The target was a carrier domain-containing protein from Eubacteriales, possibly a single domain of it.

Target sequence: MNEVSVESIFEIVNINIENATIGIEQGDDDLSQLGMDSISFIKIVVALEEAFEIEIPDEKLLITEMGTINKMFEVVLVATNSIEKQEEFI

Starting minibinder sequence: NNNDDEKAEKLIEKIIEGLKKIKAKVKDEEVARIIDVIIRIIREKKGQGVKALEDILDIVEDALDNGKVDDPDDVLQVLRDIVELIFANQ

Structure prediction before any mutation:
């Protein structure tokens, strides 16, 4: 399983938004104000599903649900945790 | 809920069928995966109006009739137009 981190989400987002200069400190910033449009959002979804070998729930495929890096991280983390839930967590 | 709901469901089915035809002609694997995500989004859209669905279907049918699906940039523009209509009616 690939590592899920805010940094890995940040890298995927910056690759898929043309001319992106999004900094790591902008995790709660609205990506639609930073250059993400509807098709780049879908490109990011594809890249996230491939990188982390997950399927994002169809009801989460909305800019309102995944419009910031931190929201994307949260959705991806939940999806990956269902695979590794058998491990003990203290 | 006979007339508008039934018409919307038939339009959604035709849009998905048309998107699958575009996917079958496209040679770019990333574009094909983008189409798959769009199909998932359309299936989840319960509140799309009939007019929006008619406009989306017109774009899909025009792309099939007049578009060259071998050029991924042309297909991406068609998909961008479709997705912008989808999210404008959220």
């Amino acid at each position: 399983m690939n590592e899920v981190s805010v940094e890995s989400i940040f890298e995927i987002v910056n690759i898929n938004i043309e001319n992106a200069t999004i900094g790591i400190e902008q995790g709660d910033d609205d990506l639609s104000q930073l250059g993400m449009d509807s098709i780049s959002f879908i490109k990011i979804v594809v890249a996230l599903e491939e990188a982390f070998e997950i399927e994002i729930p169809d009801e989460k495929l909305l800019i309102t649900e995944m419009g910031t890096i931190n929201k994307m991280f949260e959705v991806v983390l939940v999806a990956t945790n269902s695979i590794e839930k058998q491990e003990e967590f203290i | 809920n006979n007339n508008d709901d039934e018409k919307a469901e038939k339009l959604i089915e035709k849009i998905i069928e048309g998107l699958k035809k575009i996917k079958a002609k496209v040679k770019d694997e990333e574009v094909a995966r983008i189409i798959d995500v769009i199909i998932r989004i359309i299936r989840e859209k319960k509140g799309q109006g009939v007019k929006a669905l008619e406009d989306i279907l017109d774009i899909v049918e025009d792309a099939l009739d007049n578009g060259k699906v071998d050029d991924p940039d042309d297909v991406l523009q068609v998909l961008r137009d479709i997705v912008e209509l989808i999210f404008a009616n959220q």

All structures and effects on binding were predicted by computer, and none was measured.

The first variant was I34->M/R40->M/E84->F. On the binder's helix 2, I34 lay against target I42 and K43, while R40 formed salt bridges with target E49, E55 and D58, touched L61 and hydrogen-bonded to the I56 backbone. E84, on helix 4, grazed target S38. Predicted affinity fell sharply. M34 added target I39 and F84 stayed peripheral, but M40 kept only its packing against D58 and L61. An uncharged side chain probably suited this acidic patch poorly.

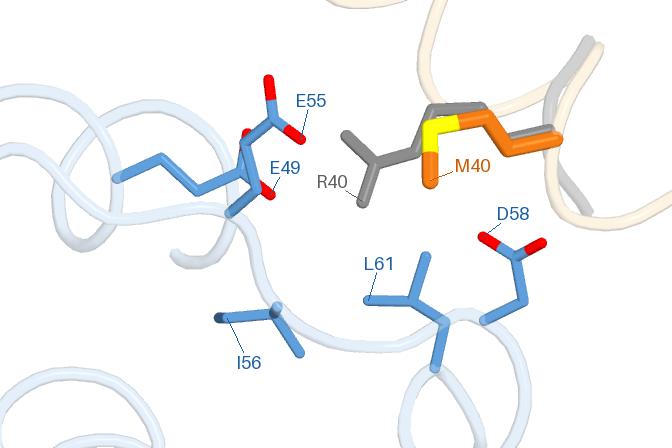
R40->M near target E49, E55, I56, D58 and L61, with the old side chain gray, the new one orange and the target blue. Here and below, any dashes link polar atoms that lie close in one sampled model; the description keeps to bonds found in a majority of the models.

I34->V/I38->H/F87->T altered both isoleucines flanking target I42, along with the helix 4 ring that covered target S38, F41 and I63. A steep fall in predicted affinity followed. No reliable complex could be modelled, so individual effects were unclear, though smaller or more polar residues plausibly weakened the hydrophobic center of the interface.

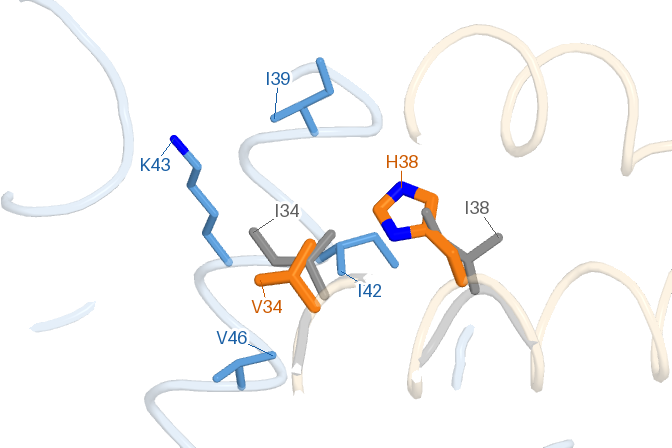
I34->V and I38->H beside target I39, I42, K43 and V46.

L79->Y/F87->L/Q90->V replaced that same ring and two residues that only brushed the target, L79 at I39 and Q90 at L62. Predicted affinity fell. Y79 met target S38, I39 and I42 and hydrogen-bonded to the S38 backbone, but L87 touched only L62, and V90 made no lasting contact. Binder I34, V37 and V83 also lost contacts, suggesting that the new interactions came at the expense of the original fit.

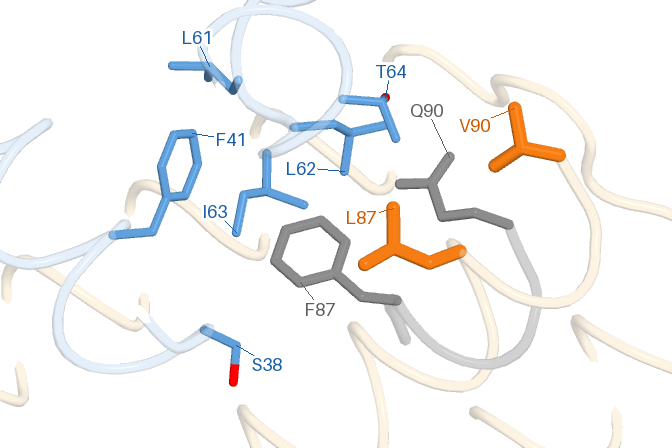
F87->L and Q90->V near target S38, F41, L62 and I63.

In I41->M/E44->R/F87->V, the ring changed together with I41, which spanned target I42 and L61, and E44, which sat near the like charges of target D58 and E59. This lowered predicted affinity. R44 lay against both acids without forming a salt bridge, M41 lost L61, V87 reached only I63, and binder R40 lost its bridge to E55. Poorer packing may have outweighed any relief of repulsion.

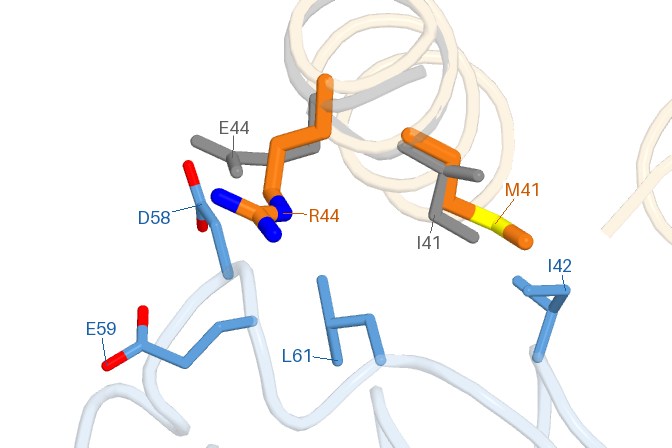
E44->R and I41->M with target I42, D58, E59 and L61.

R33->V/R40->H/R80->W exchanged three arginines. Besides R40 at the acidic patch, R33 on helix 2 paired with target E50 and rested on V46, while R80 on helix 4 paired with target D37 and rested on I39. Predicted affinity fell heavily, and no dependable binding arrangement emerged. The binder had probably surrendered too much of the positive charge that complemented this surface.

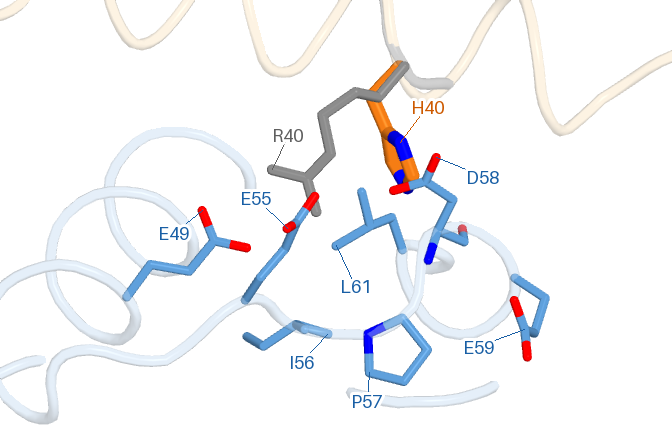
R40->H, overlaid on the working design's pose, near target E49, E55 and D58.

I34->K/R40->F/Q90->F changed the contact with target I42 and K43, the arginine at the acidic patch, and the terminal residue beside target L62. The fall in predicted affinity was large, and the binder could not be placed with confidence. On the earlier geometry, K34 would have brought a positive charge toward target K43, and F40 a nonpolar ring among carboxylates. Either could have been costly.

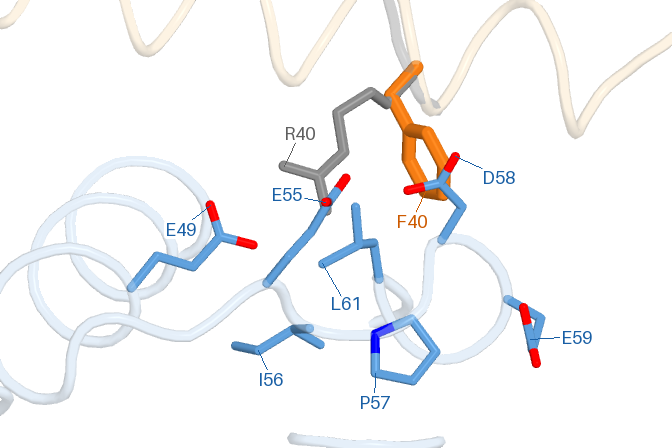
R40->F, overlaid on the working design's pose, near target E49, E55 and D58.

Next came R33->K/V69->L/V83->A. R33 contacted target V46 and E50, V69 lay in a loop off the interface, and V83 on helix 4 touched target S38 and I42. Predicted affinity rose, and this became the working design. K33 preserved the packing and salt bridge, and L69 remained clear of the target. A83 touched only S38, while binder F87 gained I42 and R40 lost its bridge to E55. Alanine may have let helix 4 settle closer, although no change was tested alone.

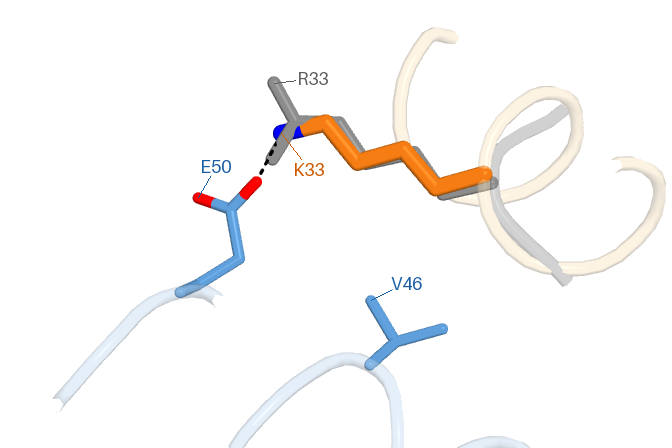
R33->K beside target V46 and E50.

I38->T/A52->T/R80->S involved a contact with target I42, a helix 3 residue outside the interface, and the partner of target D37. Predicted affinity held about level, so the variant was not kept. T38 only skimmed I42, T52 made no contact, and S80 retained I39 without the salt bridge, while binder V37 gained target V46. The bridge to D37 appeared dispensable.

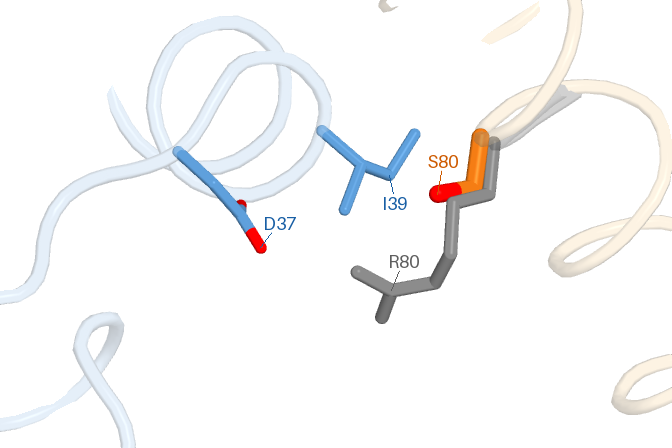
R80->S near target D37 and I39.

R40->H/L79->F/Q90->F placed rings at the acidic patch, at a glancing contact with target I39, and at the terminus, which now rested on target L62. Predicted affinity fell a long way. H40 touched only D58, F79 remained marginal, and F90 left L62. Histidine, short and mostly neutral, probably could not reproduce arginine's salt bridges or backbone hydrogen bond.

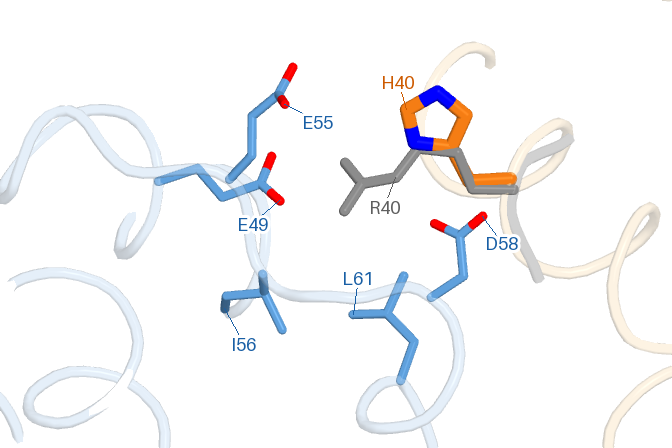
R40->H among target E49, E55, I56, D58 and L61.

Before E44->G/A83->E/F87->L, E44 adjoined target D58 and E59, A83 met target S38, and F87 covered target S38, F41, I42 and I63. The variant lost predicted affinity. G44 and L87 made only faint contact, with D58 and I63 respectively, while E83 reached S38 and I42. A carboxylate against a hydrophobic residue, the lost ring contacts and a helix-weakening glycine were all possible causes.

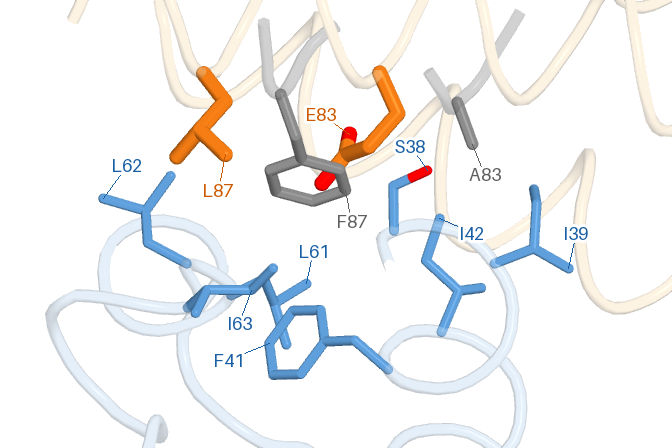
F87->L and A83->E near target S38, F41, I42 and I63.

N1->S/I59->V/R80->S combined two positions off the interface, at the N terminus and in helix 3, with the arginine that met target D37 and I39. Predicted affinity rose, and all three changes entered the working design. S80 again kept I39 and gave up D37, and neither S1 nor V59 touched the target. The contacts did not explain the gain, particularly since R80->S had also appeared in a neutral variant.

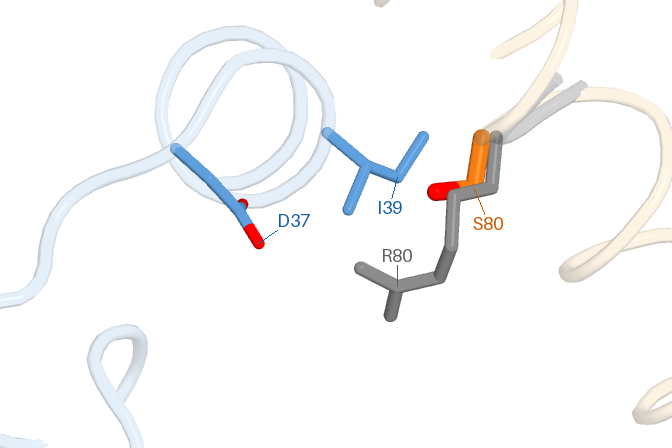
R80->S with target D37 and I39.

D4->M/E84->D/F87->L changed a noncontacting helix 1 residue, the glutamate grazing target S38, and the ring beside it. There was little movement in predicted affinity, and the working design stood. M4 stayed off the target, and L87 held S38 and I63 but not F41 or I42. D84 hydrogen-bonded to S38 and binder Q90 met target L62, perhaps offsetting that loss. Leucine at 87 could therefore be tolerated in some settings.

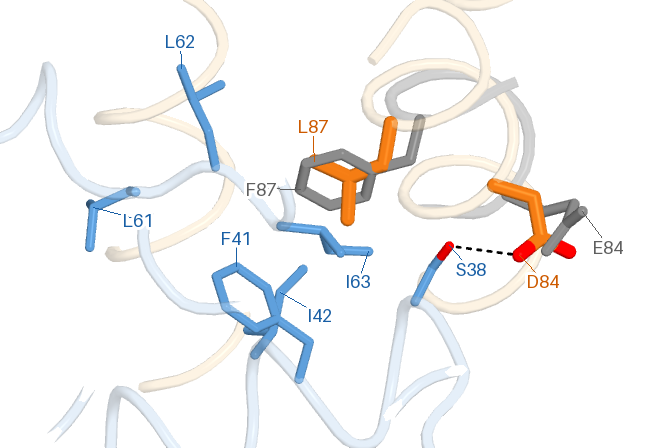
F87->L and E84->D near target S38, F41, I42 and I63.

In D5->R/A32->K/E44->Q, only E44 had touched the target, at D58 and E59. Predicted affinity was essentially unchanged, and the variant was set aside. R5 and K32 made no contacts. Q44 stayed against D58 without the charge conflict, while binder R40 lost its packing on E55. Repulsion at position 44 seemed to be a minor burden.

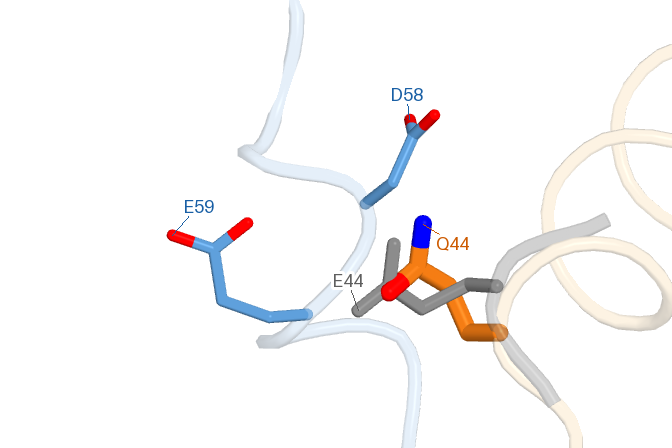
E44->Q beside target D58 and E59.

D5->R/I41->V/E84->D joined the same remote position with the isoleucine spanning target I42 and L61 and the glutamate near target S38. Predicted affinity stayed about the same, leaving the working design in place. V41 kept only L61, but D84 again hydrogen-bonded to S38, and binder Q90 met target L62 and hydrogen-bonded to the I63 backbone. These additions may have balanced the thinner packing.

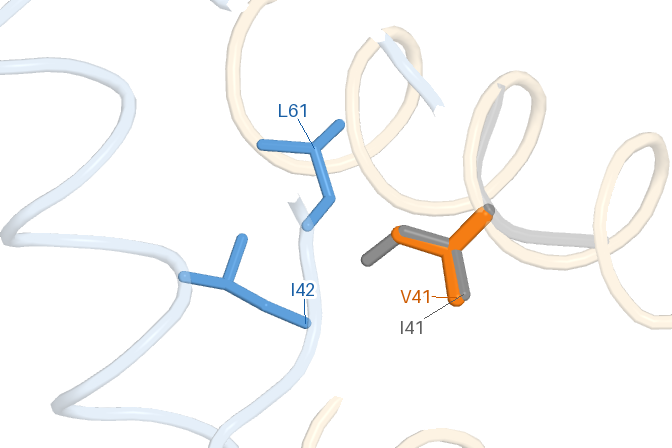
I41->V with target I42 and L61.

I34->V/E44->F/A83->R altered the contacts with target I42 and K43, with D58 and E59, and with S38, respectively. Predicted affinity fell sharply. V34 lost K43, F44 lay against both acids, and R83 found no stable partner. Binder R40 also lost packing on target E55 and D58, and F87 lost S38. Bulky neighbors may have disturbed both of these residues.

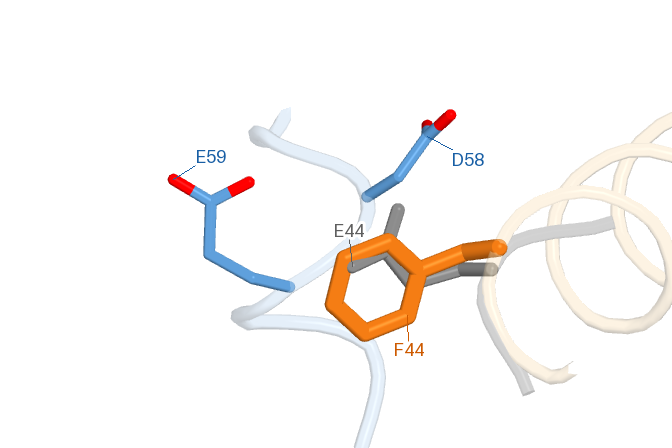
E44->F beside target D58 and E59.

I34->V/S80->Y/F87->I shortened the same isoleucine, enlarged the serine on target I39, and replaced the ring over target S38, F41, I42 and I63. A fall in predicted affinity resulted. Y80 added D37, but V34 lost K43, and both I87 and binder I41 lost I42. Extra contact at the rim apparently did not make up for looser packing at the center.

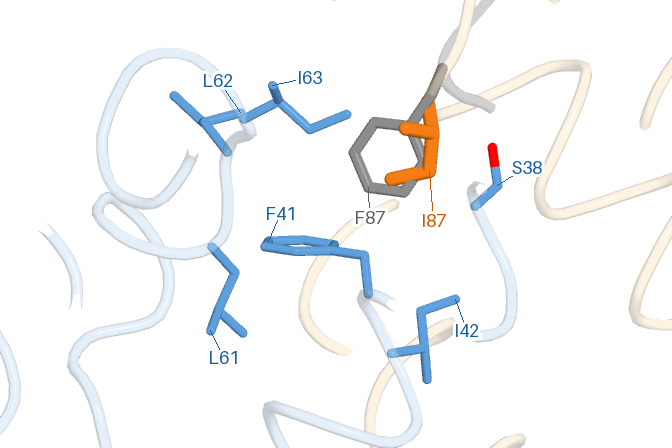
F87->I near target S38, F41, I42 and I63.

I34->L/I38->V/E84->L changed both isoleucines at target I42 and the glutamate bordering target S38. Predicted affinity fell here too. L34 added V46, V38 kept I42, L84 stayed marginal, and the backbone of binder A83 hydrogen-bonded to S38. However, binder F87 lost I42, R40 lost E55, and E30 approached the like charge of target E50. Even similar side chains may have shifted how the helices sat.

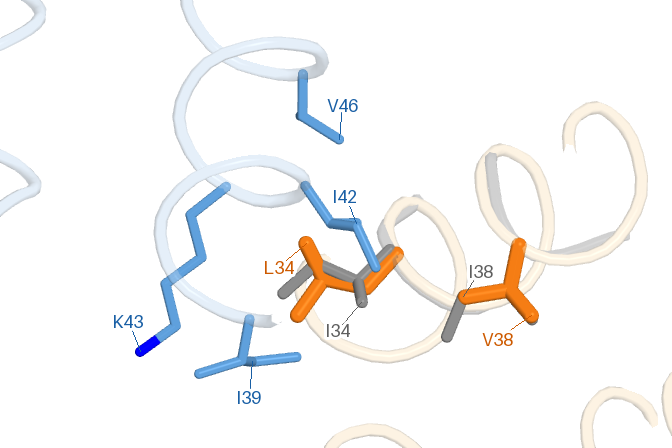
I34->L and I38->V near target I39, I42, K43 and V46.

R40->N/S80->L/A83->H replaced the arginine bridging target E49 and D58 and the small residues on target I39 and S38. Predicted affinity fell steeply, with no trustworthy model of the complex. Asparagine lacked arginine's reach and charge, and histidine may have crowded S38, but their effects could not be separated.

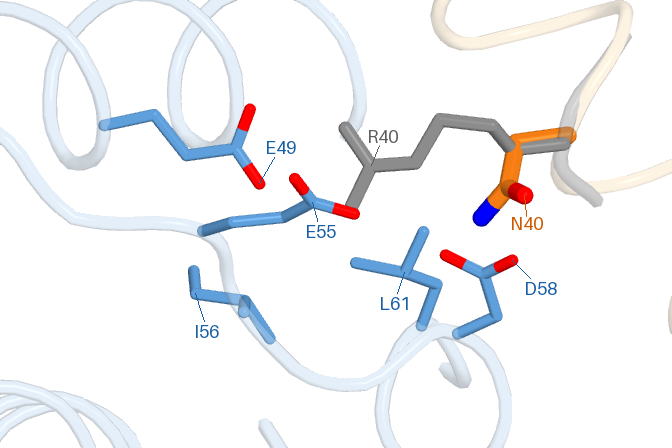
R40->N, overlaid on the working design's pose, near target E49, E55 and D58.

K33->L/R40->Y/E84->R changed the partner of target E50, the partner of target E49 and D58, and the residue skirting target S38. The result was a large fall in predicted affinity. L33 still rested on V46 and E50, and Y40 on D58 and L61, but their salt bridges and the hydrogen bond to I56 were gone. R84 remained peripheral. Packing alone probably could not replace charge pairing.

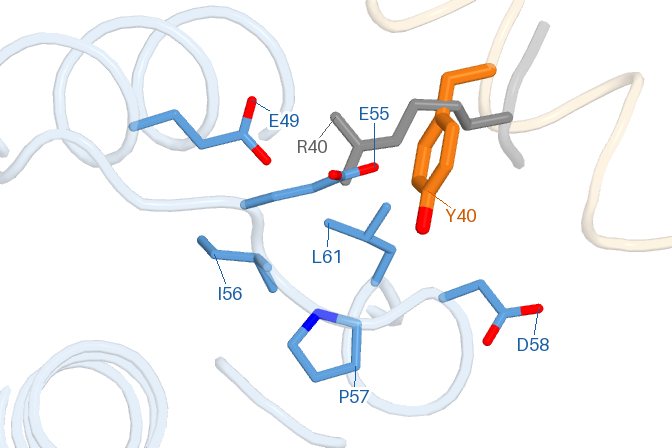
R40->Y among target E49, E55, I56, D58 and L61.

The best design carried N1->S/R33->K/I59->V/V69->L/R80->S/V83->A, with higher predicted affinity than the start and a confidently modelled interface.

Final sequence: SNNDDEKAEKLIEKIIEGLKKIKAKVKDEEVAKIIDVIIRIIREKKGQGVKALEDILDVVEDALDNGKLDDPDDVLQVLSDIAELIFANQ

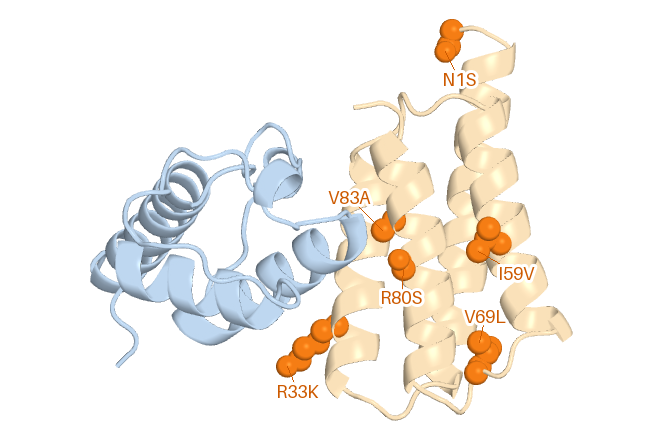
The final complex, with the target pale blue, the binder pale orange and the changed side chains as orange spheres.

Overall, the predictions favored a hydrophobic center bordered by positive charge. The clearest preference was for arginine at binder position 40, pairing with target E49 and D58 and hydrogen-bonding to the I56 backbone. Every variant that replaced it lost much predicted affinity, though always alongside other changes. Lysine or arginine at binder 33 suited target E50.

Around target I42, the predictions favored branched hydrophobic residues at binder 34, 37, 38 and 41. Every variant altering I34 fared worse, whereas T38 and V41 were tolerated. Phenylalanine at binder 87 gave the broadest cover of target S38, F41, I42 and I63, with a small residue such as alanine nearby at 83. Serine sufficed at binder 80, and neutralizing 44 brought no clear benefit. The features to avoid were an uncharged residue at 40, a large or charged one at 83, and added bulk at the rim in exchange for central packing.